# Reading an Antibody Interface on a RelE/ParE Family Toxin

The binder, an antibody Fv, covers a face of a Flavobacterium RelE/ParE family toxin where strands bearing aromatic and aliphatic side chains meet loops and the charged start of a helix. All structures and binding effects here are computed, not measured.

Target: MRYKSFIENLAKEDLREAVKWYDLQQIGLGKKFLATVKKTINQLKSYPDIAQIRYYEVHTAVMEVYPYLIHYYVDPAIKTIIIIGILHTSRDTSIWDKRK

Starting design: VH: EVKLHQSGAELVNPGASVKISCKAPGYSISRSVLEWVKQRPGHGLEWIGEILALFGRMNYNEKFKDKATFTADTSSNTAYMQLSSLTSDDSAVYYCAKIKLVYWGQGTTVTVSS VL: DIELTQSPSSMYASLGERVTITCKASQDVGDELNWFQQKPGKSPKTLIYHADSRYDGVPSRFSGSGSGQDYSLIISSLEFEDMGIYYCLQNKKIPLTFGGGTKLELK

Structure prediction before any mutation:
């Protein structure tokens, strides 16, 4: 079953920041990063539950090549994955770890 | 399927503050981006902003950045919007919504007396 | 800010009539366009999300179409319960913005 995706505005901000950073490293690298994000999201739309769950509802999908995680949850009622963050793997997510 | 439940109507004096609550029973409010919307008769609908409590992040509409403050309390699974320095222009129905405005709360009417 | 222009602002229609309401965006919003219905004194009720996906429980007479900057909500055969105000909204870019509404009344 193929789902749709919503990318929350805060995740769009993450994406813009990452694309800008990769373009500063090498012209055109931001486009390659964006293409990999789109590829990963497309895979998640076909397999919404494939990625590891960090919290009961939030999955983290590992991107190919790039050290980034796509944070998302699944809403079966509207057959949609909801992307809430696109964050570097070194980013501290201790906020939810402290809630354990 | 998700139901958003808001606090009841408020009648307040000019210059005061009001705090509106929003809950999503059966769902973690902190893990979802929650939107806030204002509706006045004759002025249509206006997006106030959004909060993702899980990451401690917000976006405010520039028009409302000095009017509205978003918070959340994970222990009570409740999100809040506080409106400050109330004037008659703040009299409106306020909605919480989630998942890019697909799910809507029932609304909270705020009336600022003059 | 992305402006949404709805047409018409109000209309009368007969039971069984096909109703079309349009929404024009000032820039491309892709499939990030919703339609909702609001009855007097009630909260918004989503009809269509992702431009053309019907929300669960919404009658099949409602459909959405369009892409880019031009979108339509279609009621294939108007029923009495369909009276109310219809809005489009875009959720592609902050600030999120709304159409001015279309009041639908029975002829």
């Amino acid at each position: 079953m193929r789902y749709k995706s919503f990318i929350e505005n805060l995740a769009k901000e993450d994406l813009r920041e990452a694309v800008k950073w990769y373009d500063l490293q090498q012209i055109g690298l931001g486009k390659k990063f964006l293409a990999t994000v789109k590829k990963t999201i497309n895979q998640l739309k076909s397999y919404p539950d494939i990625a590891q769950i960090r919290y009961y509802e939030v999955h983290t999908a590992v991107m190919e090549v790039y050290p980034y995680l796509i944070h998302y949850y699944v809403d079966p009622a509207i057959k949609t994955i909801i992307i809430i963050g696109i964050l570097h793997t070194s980013r501290d997510t201790s906020i939810w770890d402290k809630r354990k | 399927e998700v139901k958003l439940h808001q606090s009841g109507a408020e009648l307040v004096n000019p210059g005061a503050s009001v705090k509106i609550s929003c809950k999503a029973p059966g769902y973690s409010i902190s893990r979802s981006v929650l939107e806030w919307v204002k509706q006045r008769p004759g002025h249509g609908l206006e997006w106030i902003g959004e909060i993702l409590a899980l990451f401690g992040r917000m976006n405010y509409n520039e028009k409302f950045k000095d009017k509205a403050t978003f918070t959340a309390d994970t222990s009570s699974n409740t999100a809040y919007m506080q409106l400050s320095s109330l004037t008659s222009d703040d009299s409106a129905v306020y909605y919480c919504a989630k998942i890019k405005l697909v799910y809507w709360g029932q609304g909270t009417t705020v009336t600022v007396s003059s | 800010d992305i402006e949404l222009t709805q047409s018409p602002s109000s209309m009368y229609a007969s039971l069984g009539e096909r109703v079309t309401i349009t929404c024009k965006a000032s820039q491309d919003v892709g499939d990030e366009l919703n339609w909702f219905q609001q009855k007097p004194g009630k909260s918004p009720k989503t009809l269509i999300y992702h431009a053309d996906s019907r929300y669960d429980g919404v009658p099949s007479r409602f459909s959405g179409s369009g892409s880019g900057q031009d979108y339509s909500l279609i009621i294939s055969s108007l029923e009495f319960e369909d009276m109310g105000i219809y809005y489009c909204l875009q959720n592609k870019k902050i600030p999120l913005t709304f159409g001015g509404g279309t009041k639908l009344e029975l002829k």

Numbering is sequential along each chain. Binder residues are marked VH or VL; unmarked residues belong to the target. Each mutant is made from, and compared with, the current lead, initially the starting design.

## VH Arg31Pro and VL Lys92His

What follows from replacing two basic residues?

Result: Predicted binding is improved, and both mutations carry forward. In CDR-H1, VH Pro31 keeps the Val58 contact and adds Tyr56, which VH Ser28 and Ser30 now also touch, although VH Ser32 loses its hydrogen bond to Tyr73. VL His92 preserves a backbone hydrogen bond to Lys12. Better packing on Tyr56 may explain the gain, but neither mutation is isolated.

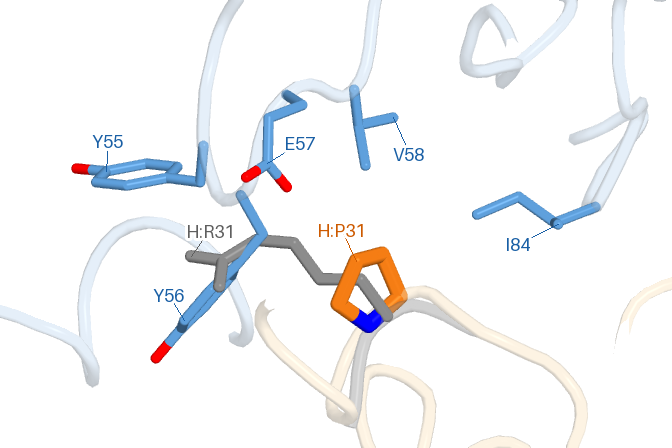
VH Arg31Pro near Tyr56 and Val58, with the old side chain gray, the new one orange and target residues blue. The close-ups each come from a single predicted structure, whose polar contacts are dashed; the text counts only contacts that most of the models share.

## VH Ser30Val and VH Arg57Tyr

How does this less polar pair fare?

Result: It is predicted to be neutral, so the lead stands. VH Val30 still touches Tyr56. In CDR-H2, VH Tyr57 packs against Leu10 but gives up arginine's salt bridges to Glu13 and Asp14 and its hydrogen bond to the Leu10 backbone. The contacts leave it unclear what compensates.

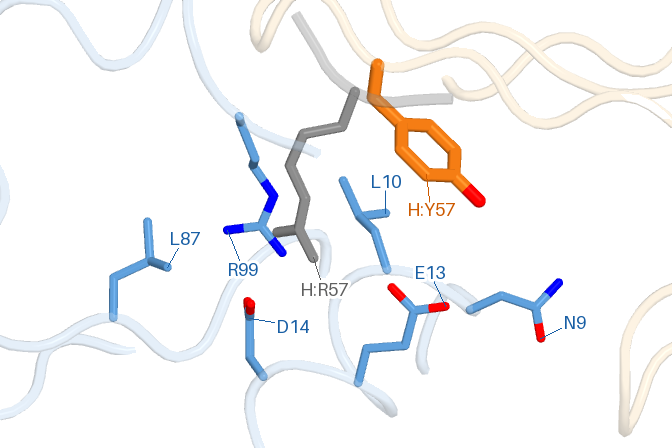
VH Arg57Tyr beside Leu10, Glu13 and Asp14.

## VH Ile99Phe

Does an aromatic ring suit this CDR-H3 position?

Result: Computed binding goes down sharply. The ring keeps Phe6 and Ile82 and reaches Ile78 and Thr80, but leaves Asp75, while VH Lys100 loses its hydrogen bond to the Ile7 backbone. The extra bulk may displace the loop.

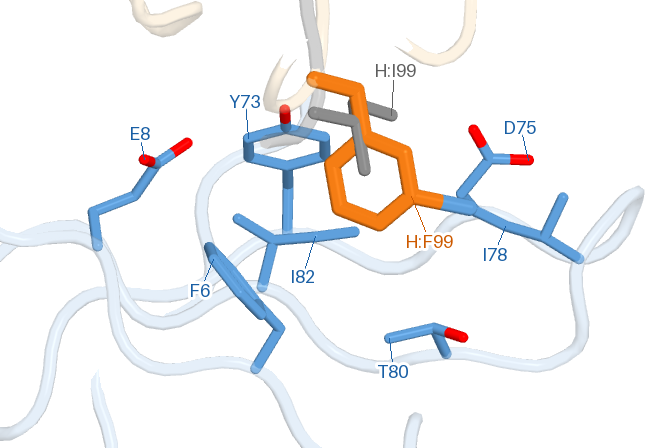
VH Ile99Phe among Phe6, Asp75, Ile78 and Ile82.

## VH Leu52Ile and VL Ile94His

What happens when CDR-H2 and CDR-L3 change together?

Result: The mutant underperforms badly in silico. VH Ile52 adds Ile84 to its Leu10 contact, and VL His94 adds a hydrogen bond to its packing on Asn9. VH Val102 loses touch with Ile78, but the contacts hardly account for so large a drop.

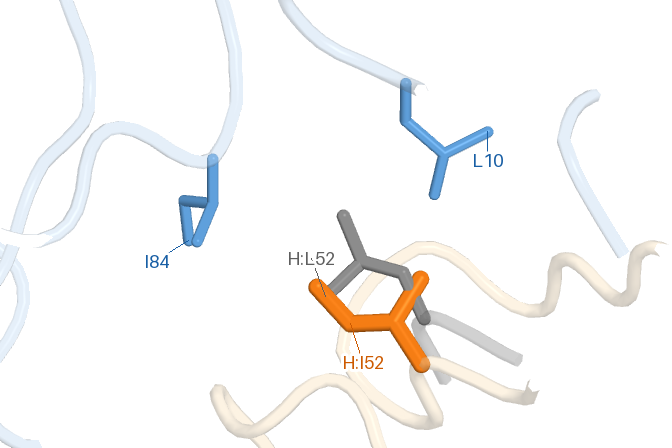
VH Leu52Ile near Leu10 and Ile84.

## VH Lys100Ile

What is the effect of removing a positive charge near Lys12?

Result: Predicted binding is reduced. Isoleucine still packs on Phe6 and Glu8, but the hydrogen bond to the Ile7 backbone disappears, and VH Val102 loses Phe6 and Ile78. With little gained nearby, these losses may outweigh the relief from repulsion.

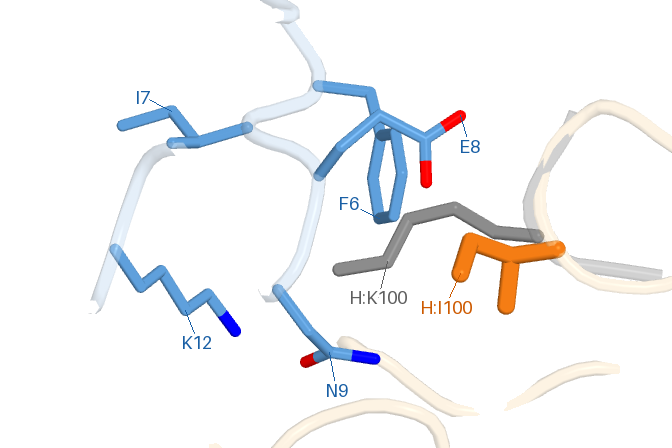
VH Lys100Ile beside Phe6, Ile7, Glu8 and Lys12.

## VH Arg57His

Can histidine stand in for arginine?

Result: The mutation is predicted to be strongly deleterious. Like tyrosine, histidine retains only the Leu10 packing. Here, however, VH Asn59 also loses its hydrogen bond to Glu13, and VH Pro31 leaves Tyr56. Since the tyrosine mutant holds level without the salt bridges, these wider losses may matter.

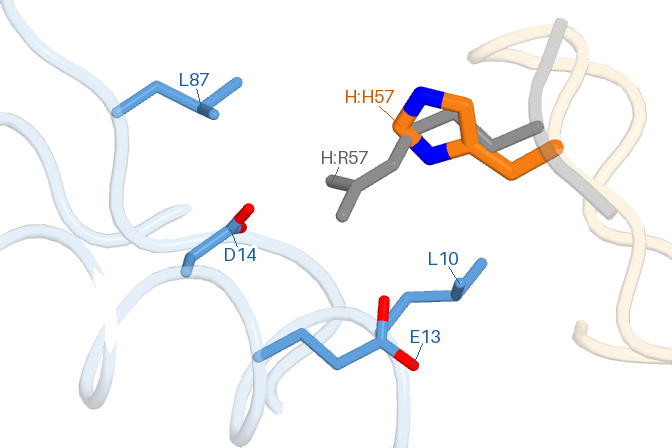
VH Arg57His beside Leu10, Glu13 and Asp14.

## VH Ser32His

What does a larger polar residue do in CDR-H1?

Result: Computed binding goes up, giving a new lead. Serine only grazes Tyr73, whereas histidine packs against it and forms hydrogen bonds to both Tyr73 and Glu57. The longer side chain probably fills space that serine leaves open.

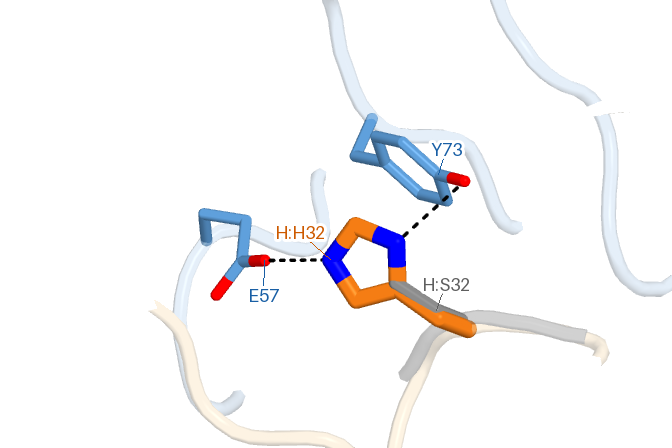
VH Ser32His near Glu57 and Tyr73.

## VH Lys100Ile with VH His32 in place

How does this mutation behave in the current lead?

Result: Predicted binding is essentially unchanged, and lysine stays. The Ile7 hydrogen bond is again lost, but VH Ile100 now reaches Ile78, VL Glu32 and Asn91 touch Phe6, and VL His50 bonds to Thr80. These additions may offset the losses, suggesting that context matters here.

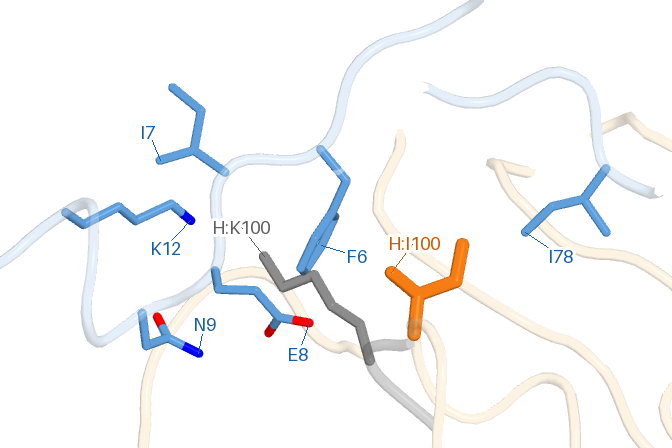
VH Lys100Ile near Phe6, Ile7 and Ile78.

## VH Glu50Leu, VH Phe55Leu and VH Gly56Leu

How do three leucines affect CDR-H2?

Result: The mutant underperforms in silico. VH Leu50 trades an unfavorable charge near Glu8 for packing on Leu10. VH Leu55 keeps Leu87 and gains Ile95 but abandons His71, Ile84 and Trp96, while VH Leu56 finds no stable partner. Losing the ring, glycine's flexibility or the VH Asn59 bond to Glu13 could each contribute.

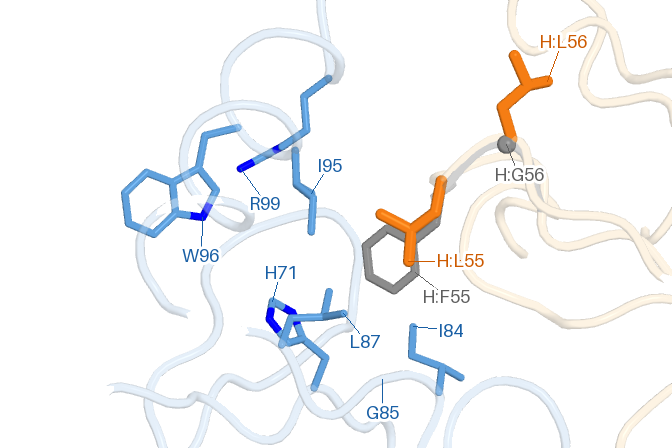
VH Phe55Leu and Gly56Leu near His71, Ile84, Leu87 and Trp96.

## VH Val33Thr and VL Ile94Val

What comes of adding a hydroxyl and trimming a methyl group?

Result: Computed binding goes down. In CDR-H1, VH Thr33 replaces packing on Glu8 with a hydrogen bond, while VL Val94 still touches Asn9. The new bond may not repay the cost of stripping water from a polar group, though either mutation could be responsible.

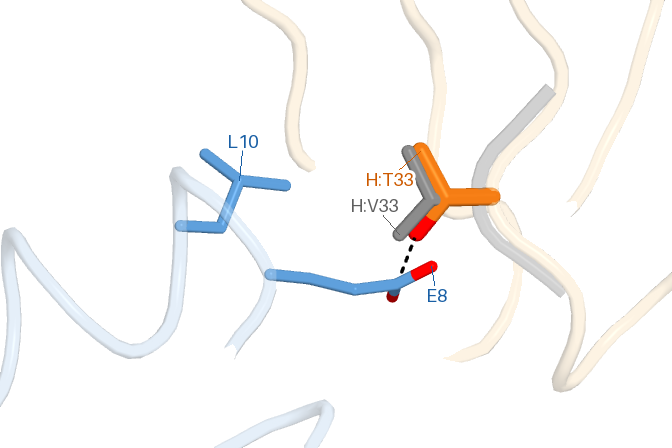
VH Val33Thr beside Glu8 and Leu10.

## VH Val33Asn

What about an amide here, on its own?

Result: It is predicted to be deleterious. Asparagine keeps the Glu8 packing and adds a hydrogen bond to it, and VH Glu50 bonds to Asn9. As with threonine, burying a polar group may cost more than it returns.

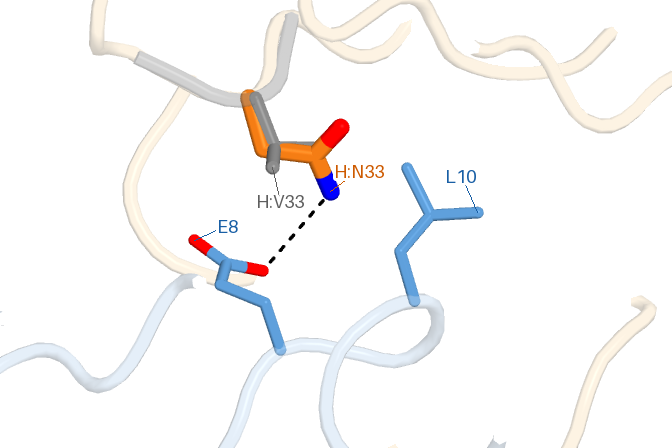
VH Val33Asn beside Glu8 and Leu10.

## VH Phe55Tyr

Does a hydroxyl on this ring matter?

Result: The mutation is predicted to be neutral and is not kept. Tyrosine preserves the packing on His71, Ile84, Leu87 and Trp96 and adds a hydrogen bond to His71, while VH His32 loses its bond to Tyr73. Either ring appears to fit.

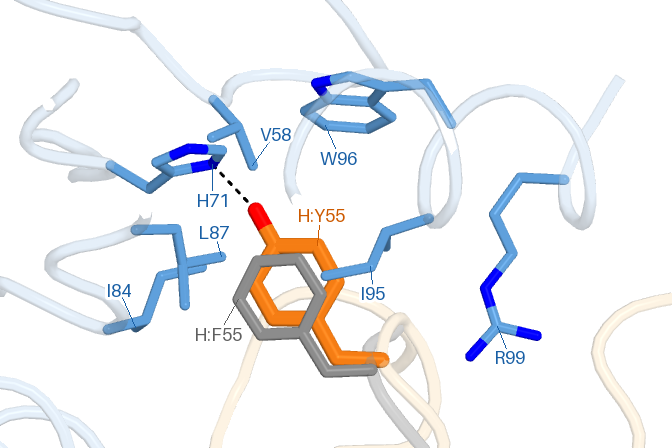
VH Phe55Tyr among His71, Ile84, Leu87 and Trp96.

## VH Val33Ile, VH Leu52His and VH Tyr103Leu

How does the design respond to changes in all three VH loops?

Result: Predicted binding is greatly reduced. VH Ile33 adds Leu10 to its Glu8 contact, while VH His52 shifts from Leu10 to Ile84. VH Leu103 loses tyrosine's hydrogen bond and packing with Asp75, and VH Ile99 leaves Tyr73 and Asp75. Deserting Asp75 is a plausible cause, although no mutation is isolated.

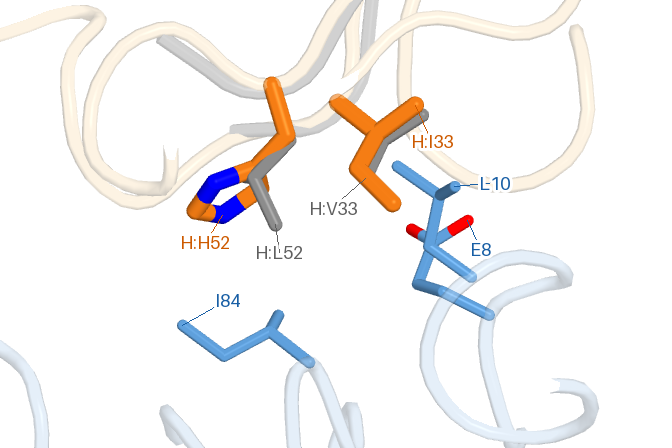
VH Val33Ile and Leu52His near Glu8, Leu10 and Ile84.

## VH His32Gln

How does glutamine compare with histidine?

Result: Computed binding holds about level, and histidine stays. Glutamine keeps the packing and hydrogen bond with Tyr73 but lacks the bond to Glu57, suggesting that reaching Tyr73 matters more.

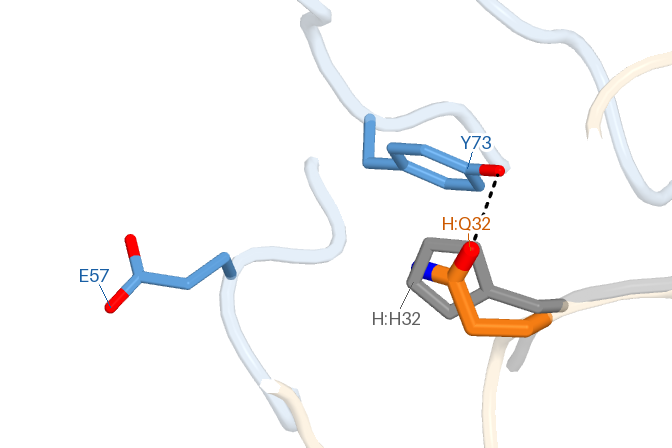
VH His32Gln near Glu57 and Tyr73.

## VH Leu34Ile, VH Ile99Asn and VL Asn91Leu

What follows from a polar residue in CDR-H3 and two aliphatic substitutions?

Result: The mutant outperforms the current lead in silico, and all three mutations are kept. VH Asn99 gives up Phe6 but forms hydrogen bonds to Tyr73 and Asp75, where isoleucine only packs. VL Leu91 gains a backbone hydrogen bond to Lys12, and VH Glu50 and Lys100 bond to Asn9. VH residue 34 has no stable target contact before or after. The richer polar network may explain the gain, but the credit cannot be divided.

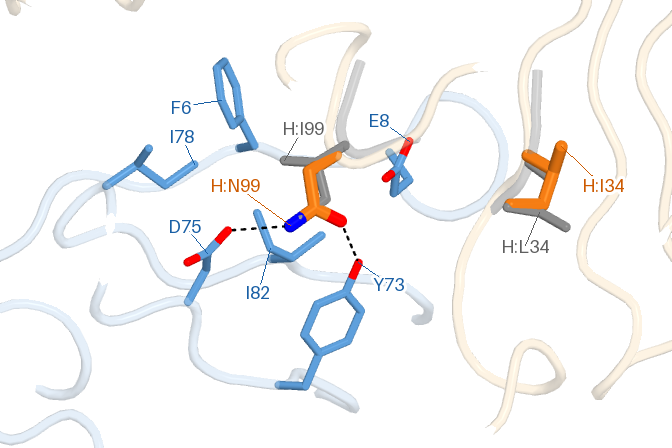
VH Ile99Asn and Leu34Ile, with Tyr73, Asp75 and Ile82 shown.

## The final design

This last mutant is the best overall, with a confidently modelled interface and predicted binding far above the start. It carries VH Arg31Pro, Ser32His, Leu34Ile and Ile99Asn, plus VL Asn91Leu and Lys92His.

Final design: VH: EVKLHQSGAELVNPGASVKISCKAPGYSISPHVIEWVKQRPGHGLEWIGEILALFGRMNYNEKFKDKATFTADTSSNTAYMQLSSLTSDDSAVYYCAKNKLVYWGQGTTVTVSS VL: DIELTQSPSSMYASLGERVTITCKASQDVGDELNWFQQKPGKSPKTLIYHADSRYDGVPSRFSGSGSGQDYSLIISSLEFEDMGIYYCLQLHKIPLTFGGGTKLELK

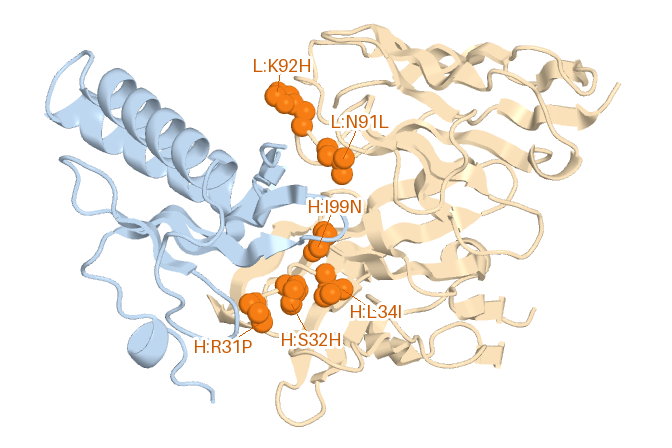
The final complex, with the target pale blue, the binder pale orange and side chains that differ from the start as orange spheres.

## What this target wants

The predictions favor histidine or glutamine at VH 32 to reach Tyr73. Within the combinations tried, they also favor VH Pro31 against Tyr56 and Val58, and VH Asn99 and Tyr103 as hydrogen-bonding partners for Asp75. Phenylalanine or tyrosine suits VH 55 near Leu87, valine suits VH 33 against Glu8, and leucine remains the safest choice at VH 52 against Leu10.

Arginine at VH 57 complements Glu13 and Asp14, though tyrosine is tolerated alongside VH Val30, and lysine at VH 100 reaches the Ile7 backbone. The modelled interface also uses untested contacts: VL Glu32 and Asp52 pair with Lys12 and Lys4, while VH Val102 and VL Tyr49 cover Phe6 and Ile78.

The predictions disfavor phenylalanine at VH 99, histidine at VH 57 and polar residues at VH 33, where an extra hydrogen bond is not enough to improve the design.